# Designing a minibinder against a mycobacterial aminomethyltransferase

The target is aminomethyltransferase from Mycobacteriaceae, possibly a single domain of it.

Target sequence: MLAEKAAGPRRLLRGLRAVGRGVLRPGLAVLDGSTTVGLTTSGTFSPTLKAGIALALIDADAGVEDGQHLSVDVRGRALDCEVVRPPFVTAKTR

Starting binder: PNNPPYSPEEVRTLMEVLAMHLSHILGMDFDYLYDNYSRKQLLALYEKYRDKFPPPIREYIREYQ

Here is the predicted structure of the unmutated complex.
């Protein structure tokens, strides 16, 4: 946290929701245009959202905002994703 | 860390973070982990498999322990 700020480039945990069909999984590059800005650490399909979701570590200084669209490189294919703030599902009955 | 009490939203976020990563580590469904394990159980699994979590994710989780 505080030591991270002193140690150079840092990444922040962000959520991604796939806009189209695609398989999100760990280790996928996250891109803003042609620039790599992060990496996914997890991925699953959300039946509630009817969409793929992922957690990603995204460069803190990339100017990425919630609601912004980024691409995830899925085996050479760009998957459009929206940046969201976790939790992904806010209306859980559990 | 000297953290305030966590909101229900923060607890749900922690559980999502734990279950999403553990699902890949253990080869289990995310929904199964999230729906059937308590926060304490997910944290116990985290401690058992801690070395398999990316370091920045471990730092995130540390704030909730």
């Amino acid at each position: 946290m505080l030591a991270e700020k002193a140690a150079g480039p840092r990444r922040l945990l962000r959520g991604l929701r796939a806009v189209g069909r695609g398989v999100l999984r760990p280790g996928l590059a996250v891109l803003d245009g042609s620039t790599t800005v992060g990496l996914t650490t997890s991925g699953t399909f959300s039946p509630t959202l009817k969409a793929g979701i992922a957690l990603a570590l995204i460069d803190a200084d990339a100017g990425v905002e919630d609601g912004q669209h980024l691409s995830v490189d899925v085996r050479g294919r760009a998957l459009d994703c929206e940046v969201v703030r976790p939790p992904f599902v806010t209306a859980k009955t559990r | 860390p000297n953290n305030p009490p966590y909101s229900p939203e923060e607890v749900r976020t922690l559980m999502e973070v734990l279950a999403m990563h553990l699902s890949h580590i253990l080869g289990m469904d995310f929904d199964y982990l999230y729906d059937n394990y308590s926060r304490k159980q997910l944290l116990a699994l985290y401690e058992k498999y801690r070395d398999k979590f990316p370091p920045p994710i471990r730092e995130y989780i540390r704030e909730y322990q």

All structures and effects on binding described here are computed predictions, not measurements.

## Trial 1: R12I and M20F

The parent, meaning the best design so far, is initially the starting binder. In its first helix, R12 rests on target P87, while M20 lies against target S42, G43, I53, A54, L55 and F88. How do R12I and M20F together alter the interaction?

Result: The predicted interaction is greatly diminished, and the parent stays. The variant cannot be placed reliably on the target. A rigid phenyl ring may not fit where flexible methionine does, but either change could be responsible.

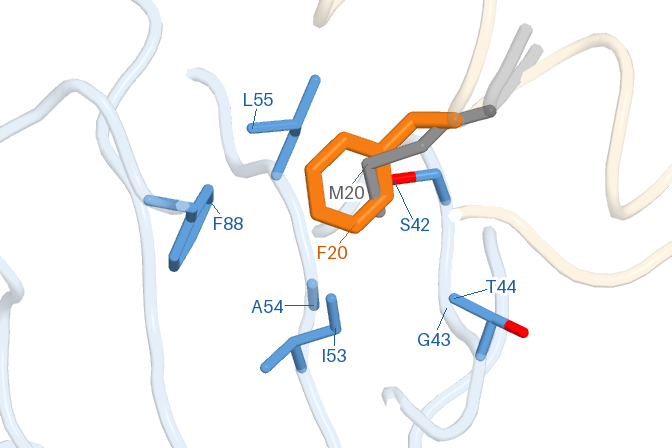
Binder M20F beside target S42, I53, L55 and F88, with the old side chain gray, the new one orange and target residues blue. Dashes in these pictures mark polar contacts in a single prediction; the text goes by what most predictions agree on, which may be fewer bonds.

## Trial 2: E16V and V17F

Also in helix 1, binder E16 touches target P87 and F88 and hydrogen-bonds to the F88 backbone. Binder V17 meets target L55. Would E16V with V17F leave binding unaffected?

Result: No, predicted binding drops sharply, and the pair is discarded. No dependable bound structure emerges. Valine's side chain cannot form hydrogen bonds, and phenylalanine may crowd target L55, so both changes are plausible causes.

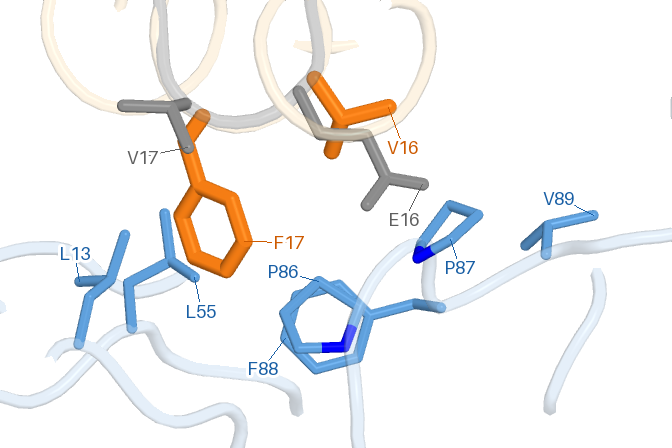
Binder E16V and V17F, laid onto the parent's pose, near target L13, L55, P87 and F88.

## Trial 3: M20L

Binder M20 reaches from helix 1 to target strand residues I53, A54 and L55 and loop residues S42, G43 and F88. True or false: relative to the parent, M20L would favor binding.

Result: True, by prediction, and M20L is carried forward. Leucine sits against target T44 and L55. Elsewhere, binder R12 gains a hydrogen bond to the target V89 backbone, binder E16 touches that same valine, and binder M15 reaches target R94. A shorter, branched hydrophobic side chain may let the helix settle more comfortably.

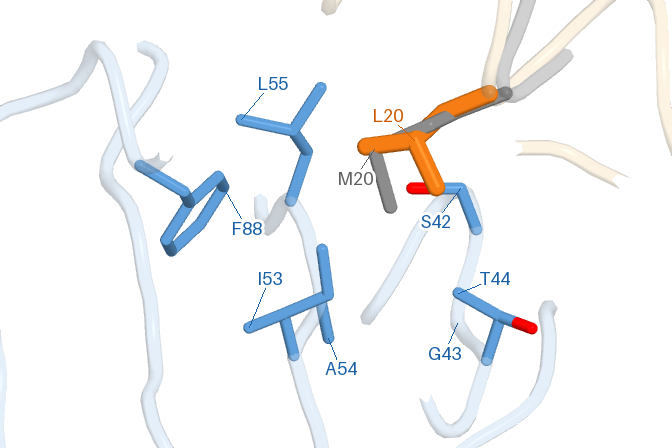
Binder M20L among target S42, T44, I53, L55 and F88.

## Trial 4: R12I

Binder R12, in helix 1, now both touches target P87 and bonds to the target V89 backbone. After R12I, does the binder hold the target more or less avidly?

Result: Less avidly, the prediction suggests, so arginine stays. Isoleucine contacts target P87 and A91, but the backbone hydrogen bond is gone. The new nonpolar contact apparently cannot replace arginine's long reach and hydrogen-donating tip.

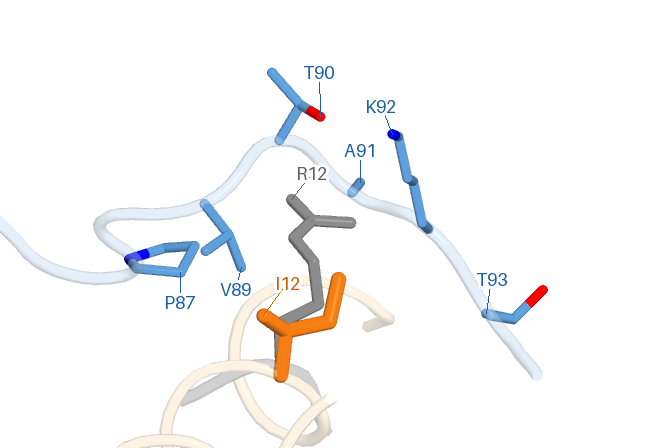
Binder R12I near target P87, V89 and A91.

## Trial 5: T13E and L20A

Along binder helix 1, T13 leans on target P86, and L20 on target T44 and L55. How do T13E and L20A affect the interaction?

Result: The modelled interaction is much weaker, and neither change is kept. The binder's placement becomes uncertain. Alanine probably leaves a gap where leucine covers the target's strands, though a contribution from the new glutamate cannot be excluded.

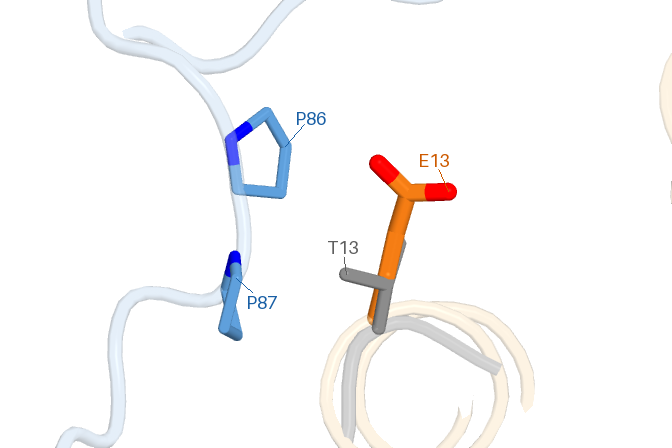
Binder T13E, laid onto the parent's pose, beside target P86 and P87.

## Trial 6: E16S and Y60F

Binder E16 lies along target P87, F88 and V89, hydrogen-bonding to the backbone of F88 and V89. Binder Y60, in helix 4, touches target L13. Is it true that E16S with Y60F would leave binding unaffected?

Result: No, binding is expected to drop, and the parent stands. Phenylalanine still meets target L13, but serine retains only target P87. Binder R12 and Y34 also lose target V89, and binder M15 loses target R94, despite new contacts for binder V17 and L20. Serine's short reach is the likelier problem, although it is not tested alone.

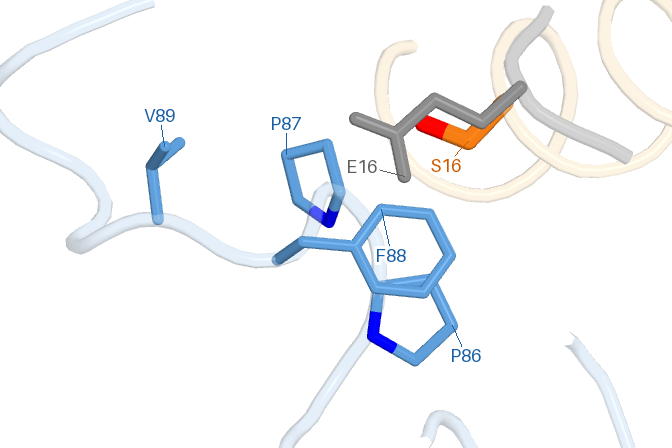
Binder E16S beside target P86, P87, F88 and V89.

## Trial 7: H24N and D31E

Binder H24, in helix 1, touches target P26 and S42 and bonds to the target G43 backbone. Binder D31, in helix 2, hydrogen-bonds to target S46 and T48. True or false: H24N with D31E would favor binding.

Result: True; predicted binding improves, and both changes join the parent. Asparagine preserves histidine's contacts, and glutamate still bonds to target S46 and T48. Binder L20 adds target S42 and A54, and binder H21 adds target L55, while some contacts with target V89 and R94 disappear. Similar polar chemistry at different lengths may improve the fit, but neither change can take sole credit.

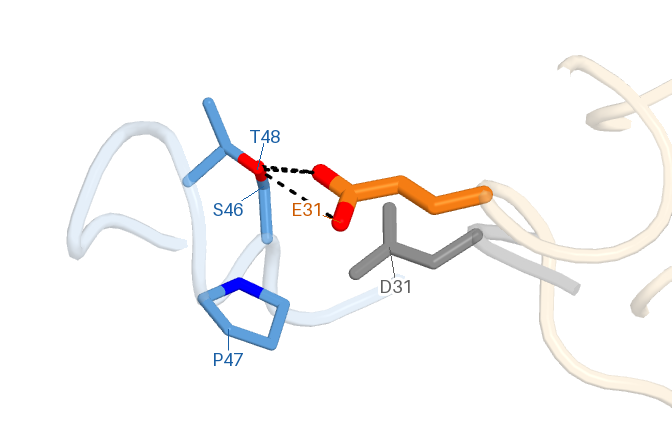
Binder D31E beside target S46, P47 and T48.

## Trial 8: N24K

Binder N24 sits against target P26 and S42, bonded to the backbone of target G43. After N24K, is binding more or less avid?

Result: Far less avid, as modelled, so asparagine remains. No trustworthy binding arrangement is found. Histidine and asparagine both offer hydrogen-bonding groups near the helix, whereas lysine's long, charged side chain probably overshoots this site.

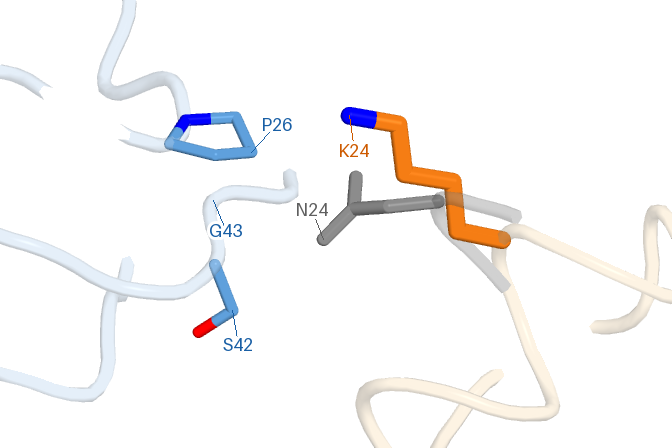
Binder N24K near target P26, S42 and G43.

## Trial 9: E31R

From helix 2, binder E31 forms hydrogen bonds with target S46 and T48. How does E31R alter the interaction?

Result: The computed interaction is diminished, and the change is dropped. Arginine merely grazes target T48, binder F30 loses target I53, and binder L20 trades target S42 and A54 for F88. A carboxylate readily accepts hydrogen bonds from serine and threonine, a role that arginine, a donor, seems unable to fill.

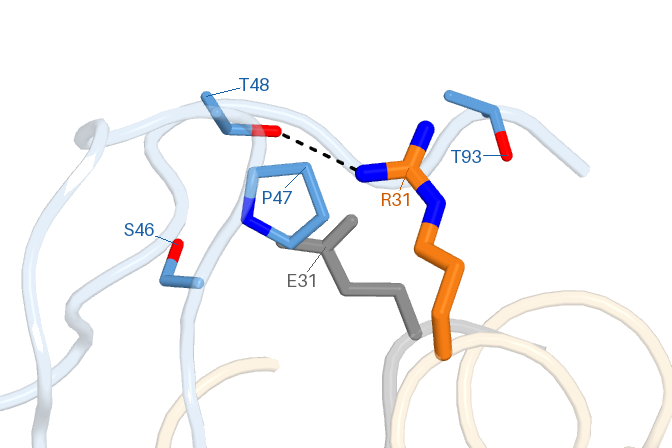
Binder E31R near target S46, P47, T48 and T93.

## Trial 10: V17I and E31L

Binder V17 rests on target L55, and binder E31 bonds to target S46 and T48. Would V17I with E31L leave binding as it is?

Result: No, predicted binding falls steeply, and the parent is retained. Isoleucine keeps target L55 and adds L13, but leucine only brushes target T48 and V89. Losing the hydrogen bonds at binder position 31 probably hurts, as with E31R, although V17I may add to the cost.

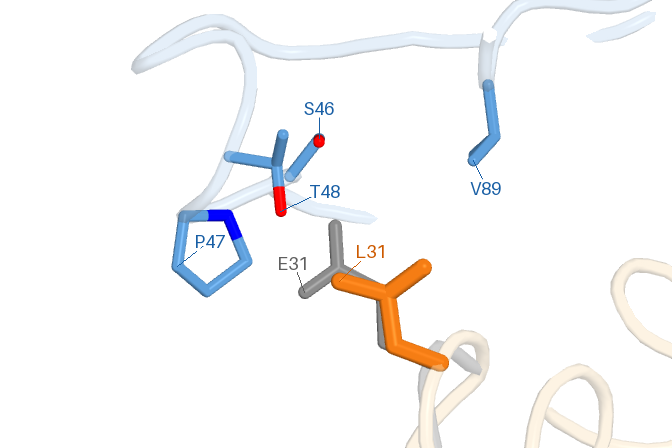
Binder E31L near target S46, T48 and V89.

## Trial 11: F30Y

Binder F30, in helix 2, lays its ring against target T44 and I53. True or false: compared with the parent, F30Y would favor binding.

Result: False; it is predicted to disfavor binding strongly and is not kept. Tyrosine touches the same target residues, while binder L20 shifts from target S42 and A54 to F88. These contacts do not explain so large a loss. One possibility is that the added hydroxyl is buried without a hydrogen-bond partner.

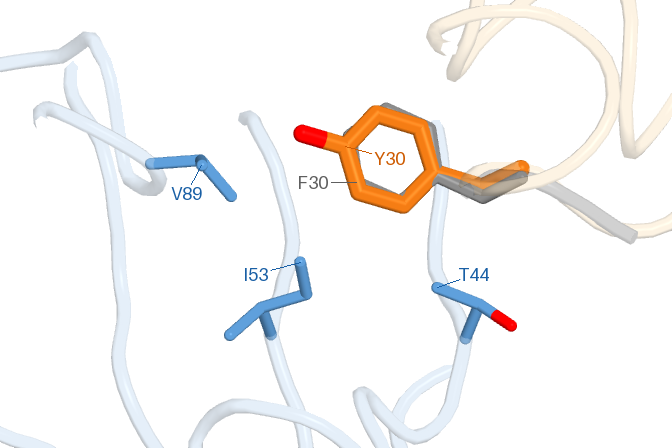
Binder F30Y beside target T44, I53 and V89.

## Trial 12: E16Y and I57Q

Binder E16 touches target P87 and F88 and bonds to the backbone of target F88 and V89. In helix 4, binder I57 contacts target T41 and L57. After E16Y and I57Q, does the binder attach more or less avidly?

Result: Much less avidly, by prediction, and both are set aside. Tyrosine lies along target P86, P87 and F88 without the backbone bonds. Glutamine leaves isoleucine's partners and hardly reaches target L13. Losing polar anchoring at one site and nonpolar packing at another may both matter.

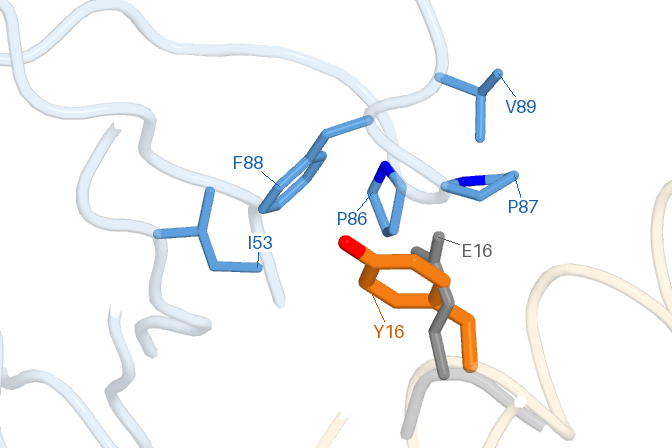
Binder E16Y near target P86, P87, F88 and V89.

## Trial 13: P56F

Binder P56, early in helix 4, rests against target L57. What does P56F do to the interaction?

Result: The predicted interaction is severely weakened, so proline stays. The variant has no convincing position on the target. The bulky aromatic ring may not fit beside target L57, though there are no reliable contacts to confirm this.

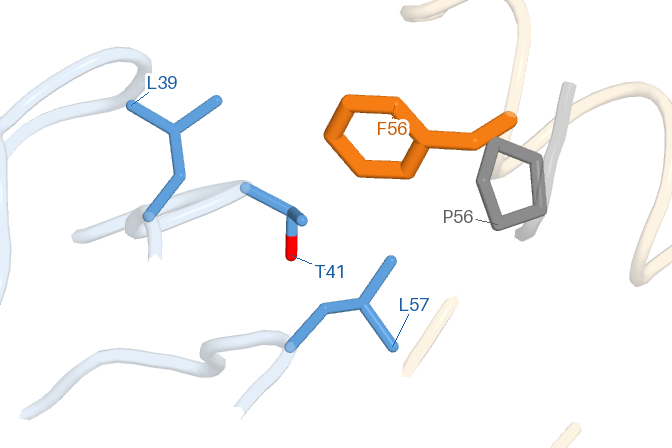
Binder P56F near target L39, T41 and L57.

## Trial 14: P56E

The parent still has P56 against target L57. Is it true that P56E would leave binding unaffected?

Result: Yes, computed binding is essentially unaffected, and the parent is not replaced. Glutamate also touches target L57, perhaps through its methylene groups while its charge faces water. Proline thus seems dispensable, which points to ring bulk as the trouble with phenylalanine.

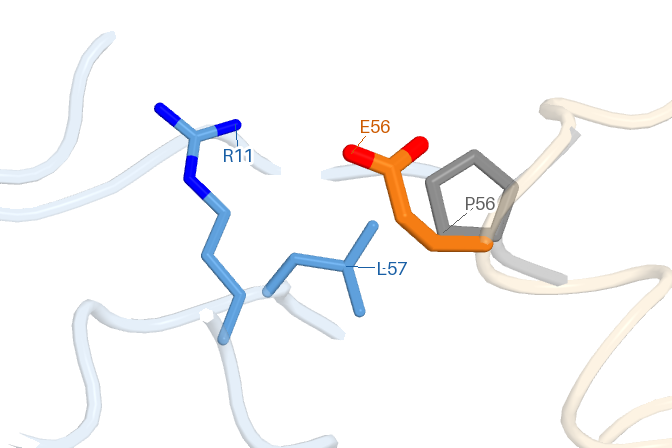
Binder P56E near target R11 and L57.

## Trial 15: P1S and P5N

Binder P1 and P5 lie in the N-terminal loop, with no lasting target contact. True or false: P1S with P5N would favor binding.

Result: True, as modelled, and both are carried forward. Neither new residue engages the target consistently, so contacts do not explain the gain. Replacing the prolines might influence the loop or the start of helix 1 indirectly.

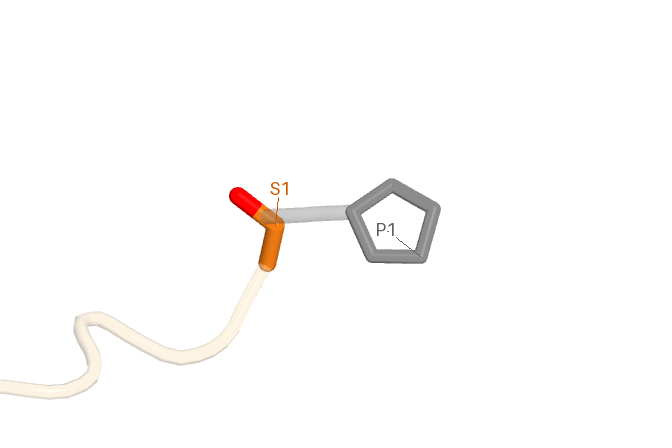
Binder P1S, with the old binder laid onto the new pose and no target residue close enough to draw.

## Trial 16: H21V

Binder H21, in helix 1, hydrogen-bonds to the side chain and backbone of target T41 and also touches target S42 and L55. After H21V, is the target bound more or less avidly?

Result: Far less avidly, the prediction indicates, and histidine is retained. The complex can no longer be modelled with confidence. Short, nonpolar valine cannot reproduce the imidazole's hydrogen bonds, which probably help position the helix.

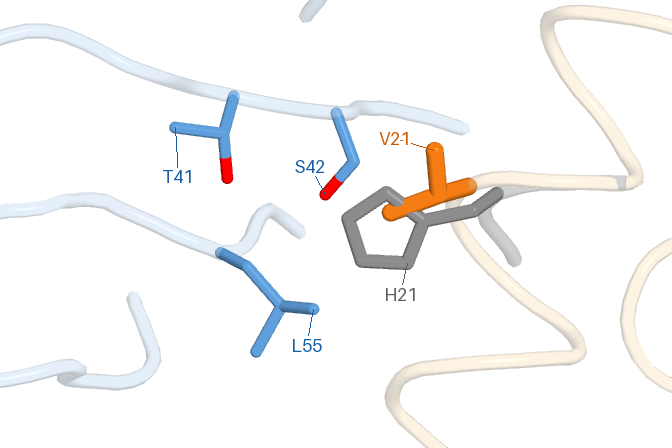
Binder H21V beside target T41, S42 and L55.

## Trial 17: T13R and Y60N

Binder T13 now only skims target P86 and P87, while binder Y60 rests on target L13. How do T13R and Y60N alter the interaction?

Result: The interaction is expected to weaken, and the pair is dropped. Arginine contacts target P86 but approaches the likewise positive target R85. Asparagine loses target L13, although binder I57 picks it up. Charge repulsion or lost aromatic packing could account for the decline.

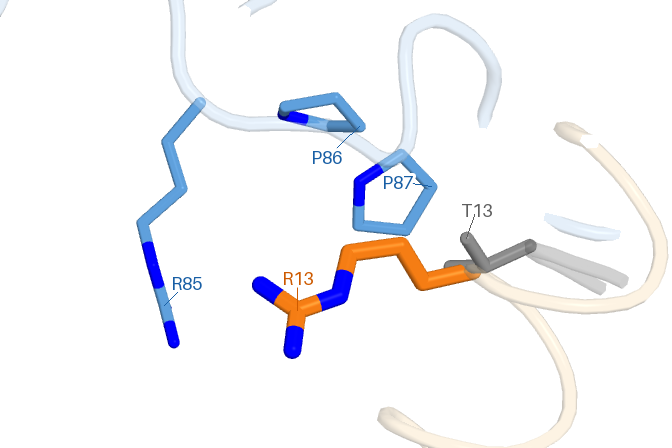
Binder T13R near target R85, P86 and P87.

## Trial 18: T13R

Here the only residue changed is binder T13, with its light touch on target P86 and P87. Would T13R alone leave binding unaffected?

Result: Yes, predicted binding is about the same, and the parent keeps threonine. Arginine touches target P86 and bonds to its backbone, perhaps offsetting repulsion from target R85. This implicates Y60N in the previous trial, probably because small, polar asparagine cannot cover target L13 as a ring does.

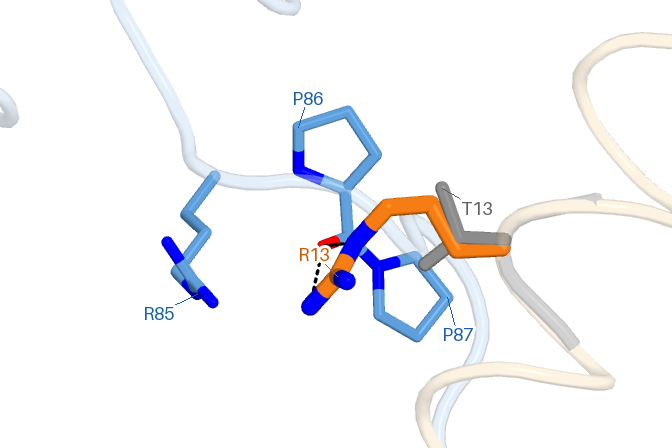
Binder T13R alone, beside target R85, P86 and P87.

## Trial 19: E16D and P54G

Binder E16 bonds to the backbone of target F88 and V89, and binder P54, in the loop before helix 4, touches target T41. True or false: E16D with P54G would favor binding.

Result: False; the pair is predicted to disfavor binding and is not adopted. Aspartate keeps the bond to target F88 but misses V89, and glycine loses target T41. New contacts from binder R12, V17 and F30 apparently do not compensate. Shorter reach, lost packing and a looser loop could all contribute.

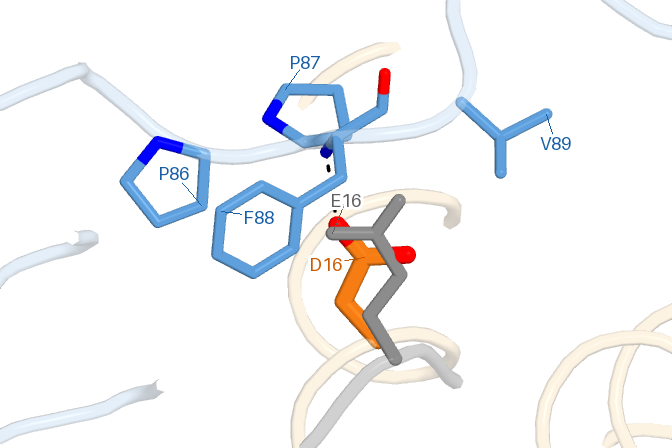
Binder E16D beside target P86, P87, F88 and V89.

## What this target wants from a binder

The best design carries P1S, P5N, M20L, H24N and D31E. It is predicted to bind far better than the starting binder, with a confidently modelled interface.

Final binder: SNNPNYSPEEVRTLMEVLALHLSNILGMDFEYLYDNYSRKQLLALYEKYRDKFPPPIREYIREYQ

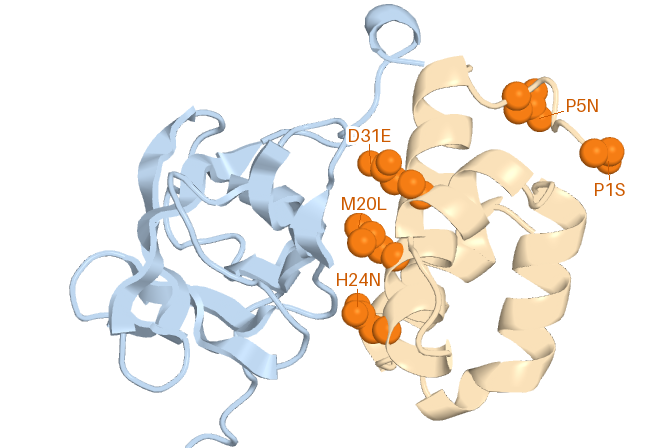
The final complex, with the target pale blue, the binder pale orange and side chains that differ from the start as orange spheres.

The predictions favor well-fitted hydrophobic side chains over the target's strands. Binder V17 and L20 cover target L55, and binder F30 meets target T44 and I53. Leucine outperforms methionine at position 20, and phenylalanine outperforms tyrosine at 30. Binder P54, P56, I57 and Y60 extend this packing across target T41, L57 and L13, with a ring apparently useful at 60.

Around that patch, they favor hydrogen-bonding side chains of suitable length: glutamate at binder position 16 for the target F88 and V89 backbone, histidine at 21 for target T41, asparagine at 24 for the target G43 backbone, and an acidic residue at 31 for target S46 and T48. Arginine is preferred to isoleucine at binder position 12. Binder E9 and D35 form modelled salt bridges with target R85 and R94, respectively, though no trial tests them.

The predictions argue against replacing those polar anchors with nonpolar residues, placing positive charges at binder positions 24 or 31, or putting a bulky ring at 56. Alanine and phenylalanine at 20 also look unfavorable, but only paired changes support that. There is more latitude for arginine at 13 and glutamate at 56, which leave predicted binding about the same.